Researcher: The target is an HdeA/HdeB family protein from Gemmobacter: MRQILRATATLAAILLSVGPAAAAPSGAEICKKMIREGRANGMDQRKCLCAHRLAEATLDDDITALLFDSWYRGVNNMSAIERLPNQSRVKKQIATMALTLETRCK

The starting binder is an antibody Fv: VH: QITLKESGPTLVKPTQTLTLTCTVSGFSVTDYPMNWIRQPPGKALEWLGVISADGYTLYNAAFMSRLTITKDNSKNQVVLTMNNMDPVDTATYYCARLGLSSEDDDGDYWGQGTLVTVSS VL: DIQMTQSPSSLSASVGDRVTITCKASQDIKFLLAWYQQKPGKAPKLLIYDASSRYTGVPDRFSGSGYGTDFTFTISSLQPEDIATYFCQQYYEYPWTFGQGTKLEIK

Modelled complex:
């Protein structure tokens, strides 16, 4: 039992130290990649940076981690976002940000 | 040149319904959210609500039971309807596109405002 | 709702003076704060957005600073045409809310 718990703790520590090896990409890096790969829906760099800055300011970190990963890698993290705690919070923040973005970053 | 102009009655009796129209020139109301804001004489501005480019509405909870914002895309107009007016609703009413930015196409534009007096 | 509290309510200053107005939010609004100028009978004019960015055509004597709950608006050298009421506004969350205003007069 103790050796199994130690092995589990060691493996978890290795996985955690490997996971964050690279710094999170900047808004500039995310936006350049989205535009280069044709995922920016016609946004230029300036409008994309506006959206990134607004999302950072108005969304909690658990939401932005998944959202910006989707923007950078081009993956769909909606299922993960829908599993975040306190879904009324998540839905309110995303809806409010989307309306504010429409007001600010056109 | 972008212009916004509020039009409608300037005198309304208590319990009546106010209808104000914002006529927009220089951009399409299908491209930008449009806000209604009021200012009672000598008091702070109060945000009433917004209608998005796609027609989604969000209202200030203090007014939402009697407030409706609609738009007529073909006339490039946004309409405020406020039921059951009271003397405390006496204010200057503004429509505005609030970009809150100098970035491209994000400018901040207000109508001249219209004073609505609610009195017997 | 986020309450915005301005200080002072009114202010009298001489041409050339440095004028400072403060705005306090009832909760963290990050940088999402604007400053407006309003002259009698006119709509507000945006001066500062995102706490510190000057709107197009706004003279350099107008500036803003702050983050979170405490914000400052400054006119570095007051001019006669700056007589107005100044408001802060938060746009961190709906409903958007405004400060009660600071009436600025020339001595």
């Amino acid at each position: 039992m103790r050796q199994i718990l130690r092995a589990t703790a060691t493996l978890a520590a290795i996985l955690l130290s490997v996971g964050p090896a690279a710094a999170a990409p900047s808004g500039a890096e995310i936006c350049k990649k989205m535009i280069r790969e044709g995922r920016a829906n016609g946004m230029d760099q300036r409008k994309c940076l506006c959206a990134h800055r607004l999302a950072e300011a108005t969304l909690d970190d658990d939401i932005t981690a998944l959202l910006f990963d989707s923007w950078y890698r081009g993956v769909n993290n909606m299922s993960a976002i829908e599993r975040l705690p306190n879904q009324s919070r998540v839905k309110k923040q995303i809806a409010t940000m989307a309306l504010t973005l429409e007001t600010r970053c056109k | 040149q972008i212009t916004l102009k509020e039009s409608g009655p300037t005198l309304v009796k208590p319990t009546q319904t106010l209808t104000l129209t914002c006529t927009v020139s220089g951009f399409s109301v299908t491209d930008y959210p449009m806000n209604w804001i009021r200012q009672p004489p000598g008091k702070a501005l109060e945000w009433l609500g917004v209608i998005s480019a796609d027609g989604y509405t969000l209202y200030n909870a203090a007014f939402m039971s009697r407030l409706t914002i609609t738009k007529d895309n073909s006339k490039n107009q946004v309409v405020l309807t406020m039921n059951n007016m009271d003397p405390v609703d006496t204010a200057t009413y503004y429509c505005a596109r609030l970009g809150l930015s100098s970035e491209d196409d994000d400018g901040d534009y207000w109508g001249q405002g219209t004073l609505v007096t609610v009195s017997s | 709702d986020i309450q915005m509290t301005q200080s002072p309510s009114s202010l009298s200053a001489s041409v050339g003076d440095r004028v400072t107005i403060t705005c306090k939010a009832s909760q963290d609004i990050k940088f999402l704060l604007a400053w407006y100028q309003q002259k009698p009978g006119k709509a507000p004019k945006l001066l500062i957005y995102d706490a510190s960015s000057r709107y197009t055509g706004v003279p350099d004597r107008f500036s803003g600073s702050g983050y979170g709950t405490d914000f400052t608006f400054t006119i570095s050298s007051l001019q006669p045409e700056d007589i107005a009421t100044y408001f802060c506004q938060q746009y961190y969350e709906y409903p958007w809310t405004f400060g009660q205003g600071t009436k600025l007069e020339i001595k």

Where do they meet?

Modeller: Mostly on helices. Binder residues carry HC or LC for heavy or light chain, numbered sequentially along each; unprefixed residues are the target's. The light chain covers R53, L54, A57 and T58, both chains share the stretch from T96 to K106, and CDR-H3 forms salt bridges with R46. All structures and binding effects here are model predictions, not experimental findings.

Researcher: Take the best design so far as the parent sequence. What do HC V50F, HC S52R and LC W96V do?

Modeller: The design is predicted to bind far worse, with no reliable pose. In the parent, HC V50 rests against L99, HC S52 grazes L99 and E102, and LC W96 meets T103. Larger CDR-H2 residues may crowd the helix while valine leaves a gap, but these effects cannot be separated.

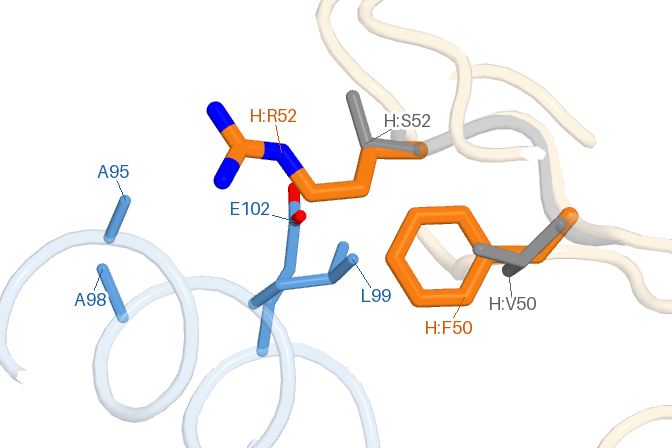
HC S52R and HC V50F overlaid on the parent pose near A95, A98, L99 and E102, with old side chains gray, new ones orange and target residues blue. Each close-up shows one of several predicted models, with close polar atoms joined by dashes; a bond that most other predictions lack is treated as absent in the text.

Researcher: What about HC A53S, HC L100G and HC D105R?

Modeller: Predicted affinity increases, and this becomes the parent sequence. HC A53 hydrogen-bonds to E102 through its backbone, whereas serine uses its hydroxyl. HC G100 gives up most packing against R104, but neighboring HC G99 gains a backbone hydrogen bond to it, perhaps through added flexibility. The new bonds may outweigh placing HC R105 near the similarly charged K47.

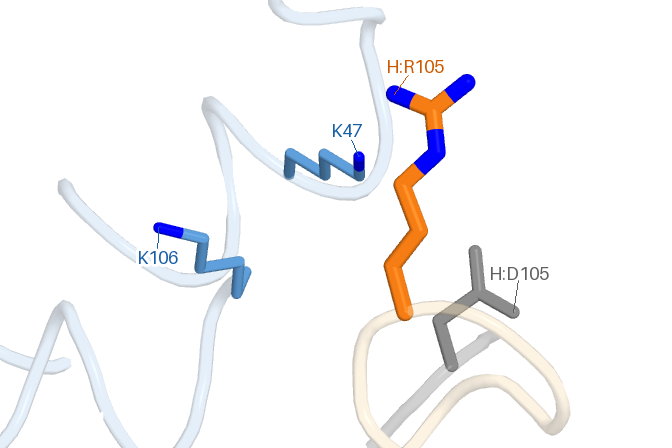
HC D105R beside K47 and K106.

Researcher: How do HC S53H, LC F31Q and LC Y94S fare?

Modeller: They rank far lower, and the binder cannot be placed with confidence. The edits remove the hydroxyl bonded to E102 and two rings, LC F31 against R53 and A57, and LC Y94 against T96 and L99. Smaller polar replacements probably cover those helices poorly.

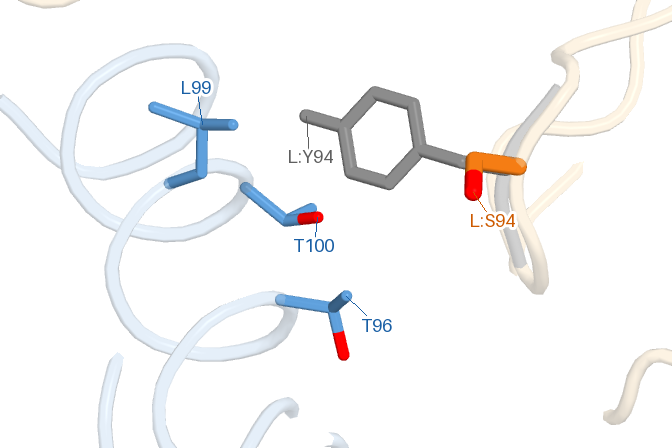
LC Y94S overlaid on the parent pose near T96, L99 and T100.

Researcher: And HC S53N, HC R105W and LC K30V?

Modeller: Predicted affinity decreases sharply. Tryptophan removes the like charge near K47, but the design also replaces the serine bonded to E102 and the lysine lying against A57. Without a dependable pose, the cause stays open.

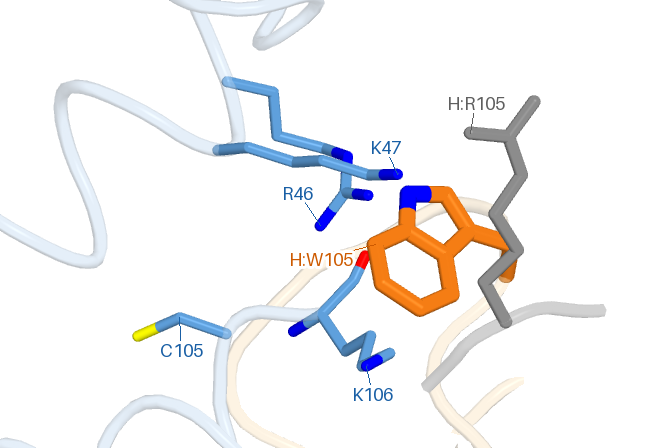
HC R105W overlaid on the parent pose near R46, K47, C105 and K106.

Researcher: What happens with HC P33N, HC L98Q and LC K30F?

Modeller: This design ranks far lower, and its contacts are uncertain. In the parent, HC P33 sits against E102, HC L98 brushes T103 and LC K30 meets A57. Losing proline's rigidity might loosen CDR-H1, though either other edit could be responsible.

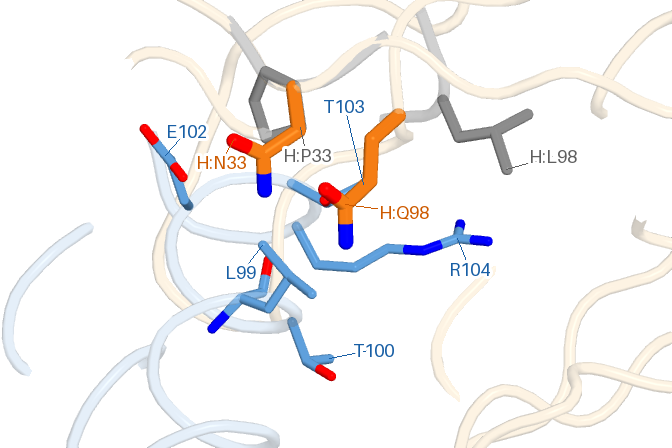
HC P33N and HC L98Q overlaid on the parent pose near L99, T100, E102, T103 and R104.

Researcher: What does LC F31Y do?

Modeller: The modelled interface improves, and the edit is carried forward. This CDR-L1 ring still lies against R53 and A57, while its new hydroxyl hydrogen-bonds to the backbone of R53 and L54. As the only edit, it earns the credit, probably by adding a polar anchor without sacrificing packing.

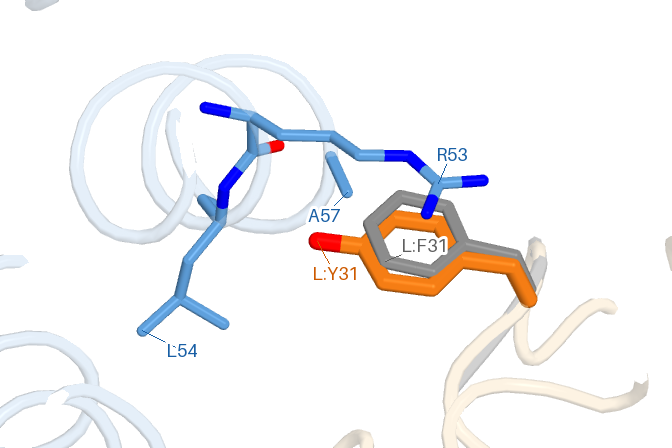
LC F31Y with R53, L54 and A57.

Researcher: What about HC G100Q, LC Y92K and LC E93L?

Modeller: The design is predicted to bind better and becomes the parent sequence. In CDR-L3, LC K92 reaches A57 as well as the tyrosine's partner, T58. LC L93 packs against target K92 and Q93, where glutamate has no steady contact; leucine plausibly suits their hydrocarbon stems. HC Q100 only grazes R104.

The pose also shifts. HC R105 now meets K106, and HC D106 rests against R104 and bonds to the C105 backbone, while the bonds from HC G99 to R104 and LC Y31 to L54 disappear. No single edit can claim the gain.

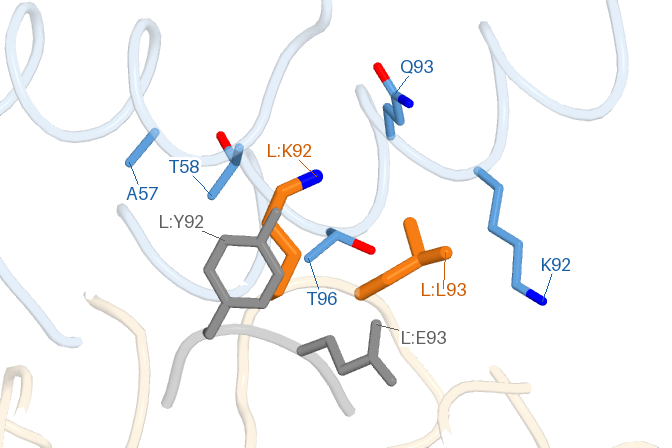
LC Y92K and LC E93L with target A57, T58, K92, Q93 and T96.

Researcher: How do HC L98F, HC R105D and LC W96F compare?

Modeller: Predicted affinity is essentially unchanged, so the parent sequence stays. HC F98 skims T103 just as leucine does, and LC F96 keeps T96 while adding L99. That addition may offset the losses: HC D105 leaves K106, HC D106 releases R104 and C105, and LC Y31 loses its bond to R53.

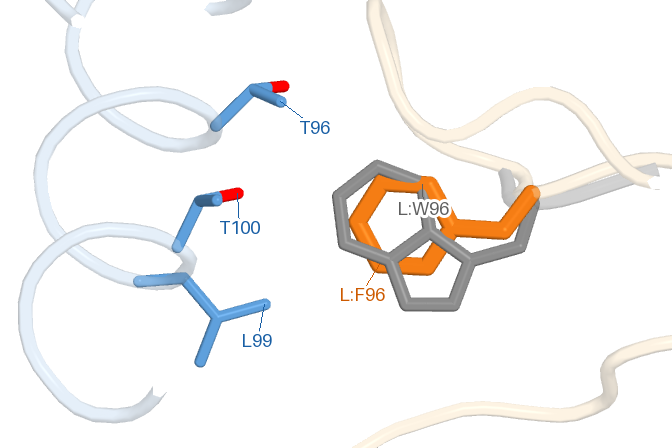
LC W96F with T96, L99 and T100.

Researcher: And HC L98F, HC Q100G and HC D106L?

Modeller: That combination is predicted to bind much worse and has no trustworthy pose. The first two positions touch the target only lightly, whereas HC D106 lies against T103 and R104 and bonds to the C105 backbone. Leucine's side chain cannot hydrogen-bond, making it a likely but unproven culprit.

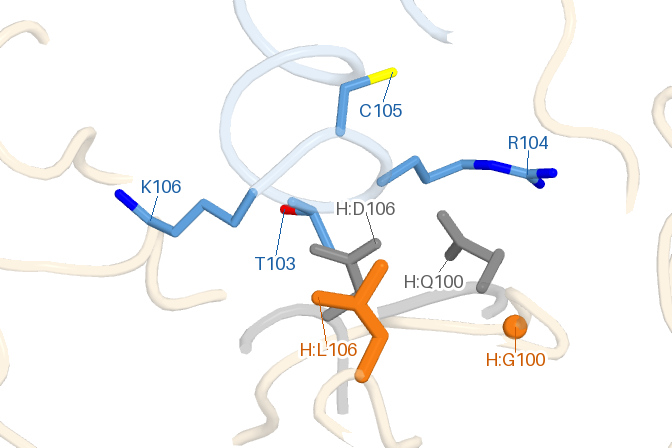
HC D106L and HC Q100G with T103, R104, C105 and K106.

Researcher: What comes of HC Y56G, LC Y91Q and LC L93W?

Modeller: The modelled interface deteriorates greatly. HC G56 loses the tyrosine's contact with R2, and LC Q91 loses light contacts with T96, T100 and R104. LC W93 keeps target K92 and Q93 and adds a bond to the T58 backbone, yet salt bridges from HC E103 to R46 and LC D1 to target K92 vanish. Scattered losses seem to overwhelm a local gain.

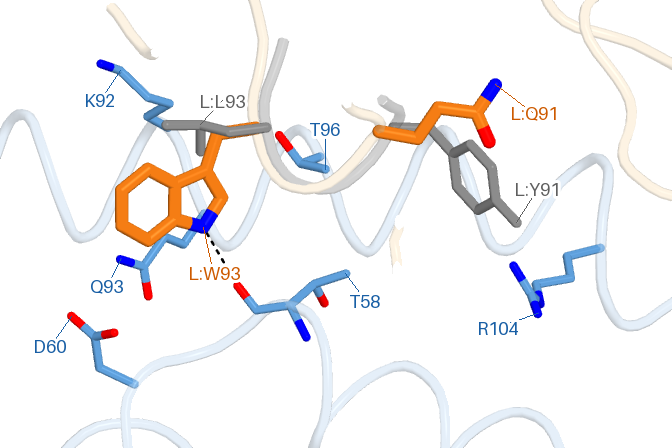
LC L93W and LC Y91Q with target T58, D60, K92, Q93, T96 and R104.

Researcher: What about HC S53N, LC L32F and LC L93Q?

Modeller: Predicted affinity decreases steeply, with no credible placement. LC L32 already sits against A57, so phenylalanine may not fit. Asparagine could also disturb the bonds from HC S53 to E102, and glutamine offers target K92 and Q93 a less hydrophobic partner.

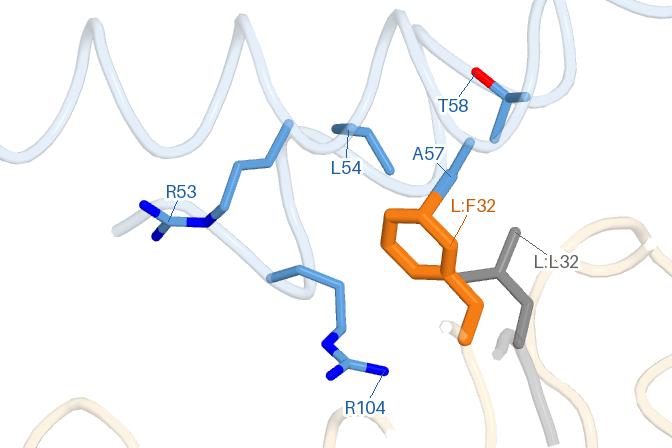
LC L32F with R53, L54, A57, T58 and R104.

Researcher: How do HC Y32H, HC S53A and HC Q100F fare?

Modeller: They rank lower. In CDR-H1, HC Y32 spans T103 and K106, while the smaller histidine reaches only K106. HC A53 retains the backbone bond to E102 but lacks serine's side-chain bond. HC F100, like glutamine, merely brushes R104, apparently offering little in return.

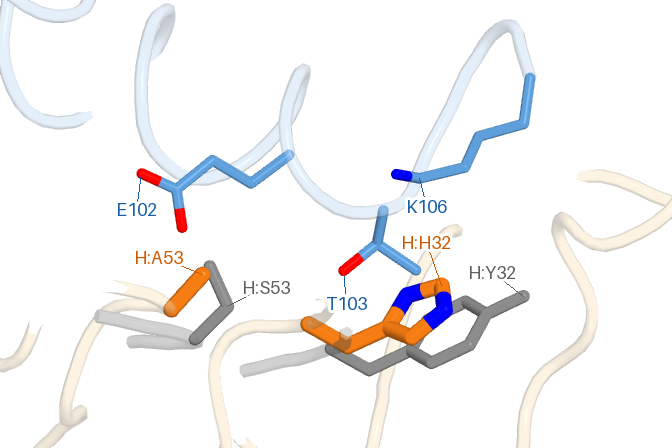
HC Y32H and HC S53A with E102, T103 and K106.

Researcher: And HC Y32A, HC S101N and LC Y31H?

Modeller: This design is predicted to bind worse. HC A32 loses both T103 and K106, while LC H31 drops the bond to R53 and scarcely reaches A57. HC position 101 has no steady contact either way, and the R46 salt bridge disappears. Both tyrosines probably supply reach that their replacements lack.

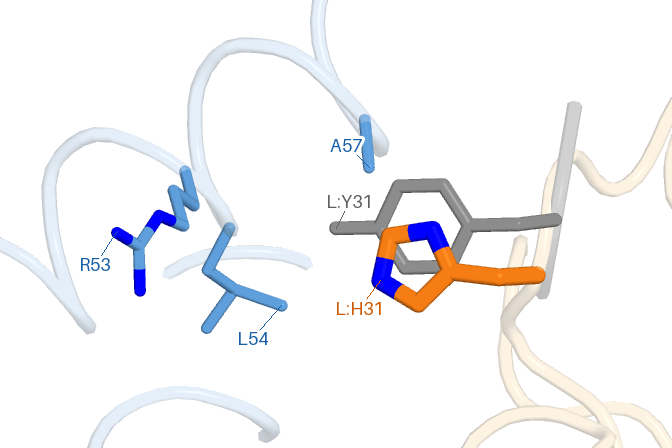
LC Y31H with R53, L54 and A57.

Researcher: What do HC D31W, LC Y31D and LC Y94L do?

Modeller: The modelled interface deteriorates. HC W31 preserves the bond to K106, which uses the binder's backbone. LC D31 loses R53 and A57, again suggesting that tyrosine's length matters. LC L94 holds T96 but trades target K92 for L99. Elsewhere, the R46 salt bridge and C105 bond are lost.

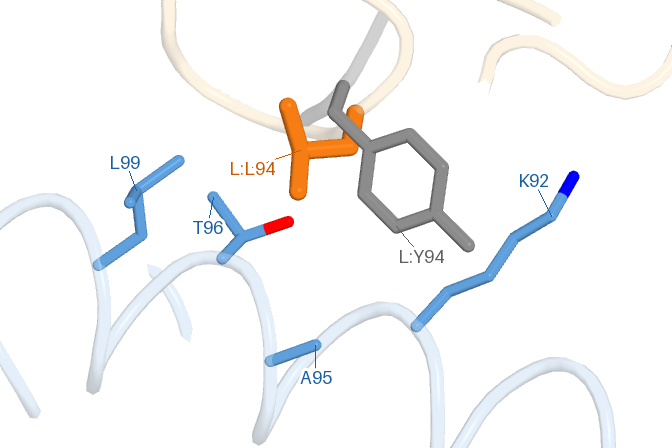
LC Y94L with target K92, A95, T96 and L99.

Researcher: What about HC Y56W, LC Y91L and LC L93Y?

Modeller: Predicted affinity decreases. HC W56 exchanges R2 for Q3, R6, A95 and L99. However, LC L91 grazes only T96, LC Y93 keeps Q93 but loses target K92, and LC D1 loses its salt bridge. LC K92 trades its packing for a bond to the A57 backbone. Broader heavy-chain contact apparently cannot make up for looser light-chain packing.

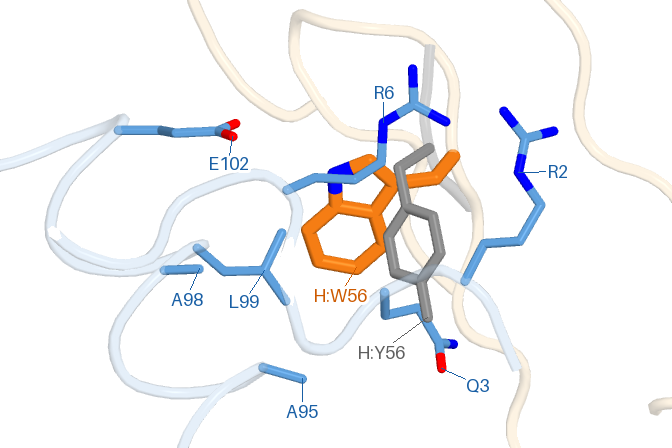
HC Y56W with R2, Q3, R6, A95, A98, L99 and E102.

Researcher: How do HC Y32H, HC R105G and LC L93E compare?

Modeller: They rank far lower. HC H32 loses T103, HC G105 loses K106, and LC E93 only skims target K92 and T96 instead of packing as leucine does. New contacts elsewhere, including a salt bridge from LC D50 to R53, seem insufficient to replace that packing.

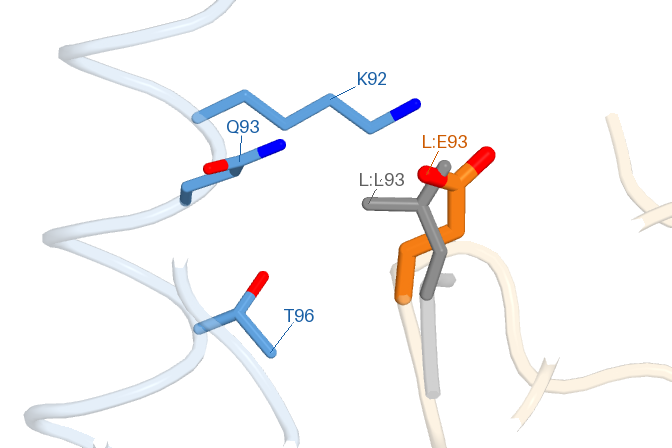
LC L93E with target K92, Q93 and T96.

Researcher: And HC L58W, HC L98T and LC Y91N?

Modeller: The design is predicted to bind far worse, and its pose is unresolved. HC L58 rests against L99 in the parent, where tryptophan may be too bulky. The other two positions touch the target lightly but might support loop shape; the contacts cannot settle it.

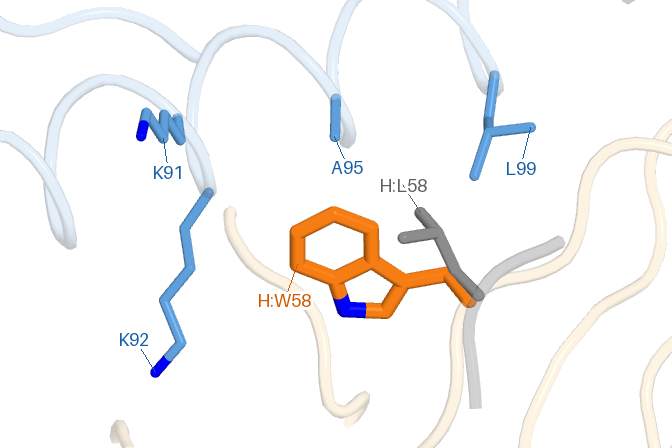
HC L58W with target K91, K92, A95 and L99.

Researcher: What happens with HC Y32H, LC L93D and LC W96L?

Modeller: Predicted affinity decreases greatly. LC D93 forms a salt bridge with target K92 but gives up leucine's packing. LC L96 loses T96, and HC H32 again loses T103. A charge pair must pay for shedding water, so it may be poor compensation for these losses.

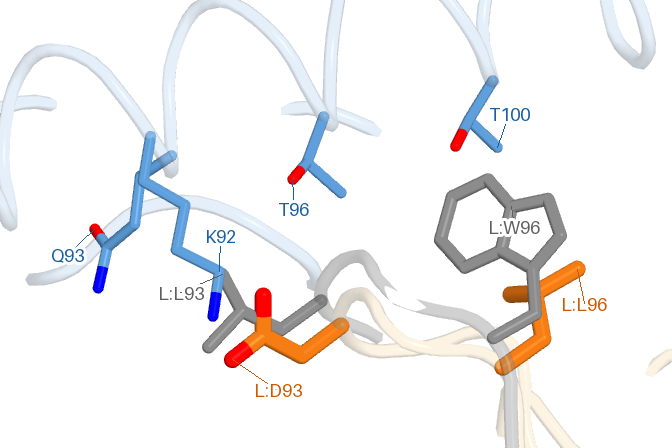
LC L93D and LC W96L with target K92, Q93, T96 and T100.

Researcher: Which design is best overall?

Modeller: The one carrying HC A53S, HC L100Q by way of glycine, HC D105R, LC F31Y, LC Y92K and LC E93L. It has a confidently modelled interface and is predicted to bind far better than the start: VH: QITLKESGPTLVKPTQTLTLTCTVSGFSVTDYPMNWIRQPPGKALEWLGVISSDGYTLYNAAFMSRLTITKDNSKNQVVLTMNNMDPVDTATYYCARLGQSSEDRDGDYWGQGTLVTVSS VL: DIQMTQSPSSLSASVGDRVTITCKASQDIKYLLAWYQQKPGKAPKLLIYDASSRYTGVPDRFSGSGYGTDFTFTISSLQPEDIATYFCQQYKLYPWTFGQGTKLEIK

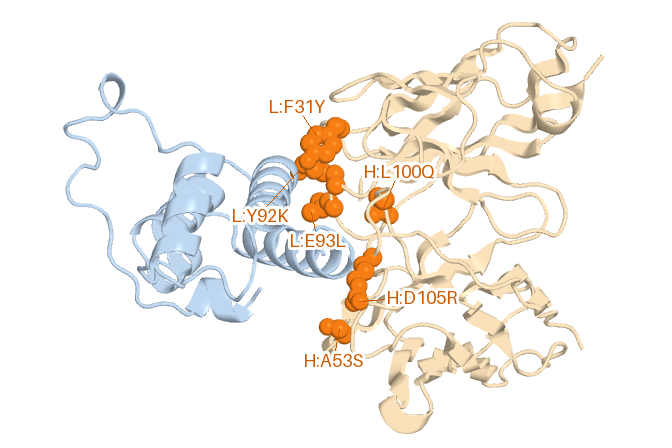
The whole final complex, with the target pale blue, the binder pale orange and side chains that differ from the start as orange spheres.

Researcher: What does this target want from a binder?

Modeller: The predictions favor packing along its helices, secured by hydrogen bonds. The clearest case is tyrosine at LC 31, covering A57 and bonding to the R53 backbone. Grouped edits also suggest leucine at LC 93 against target K92 and Q93, aromatics at LC 94 and LC 96 over T96, tyrosine at HC 32 across T103 and K106, and a small hydroxyl at HC 53 for E102. Modest aliphatic residues at HC 50 and HC 58 cover L99, while acidic HC E103 and HC D106 hold R46 and the C105 backbone.

They disfavor combinations that shrink those aromatics, put an acid at LC 93, make HC 106 hydrophobic, or add bulk at HC 50, HC 58 or LC 32, or beyond serine at HC 53.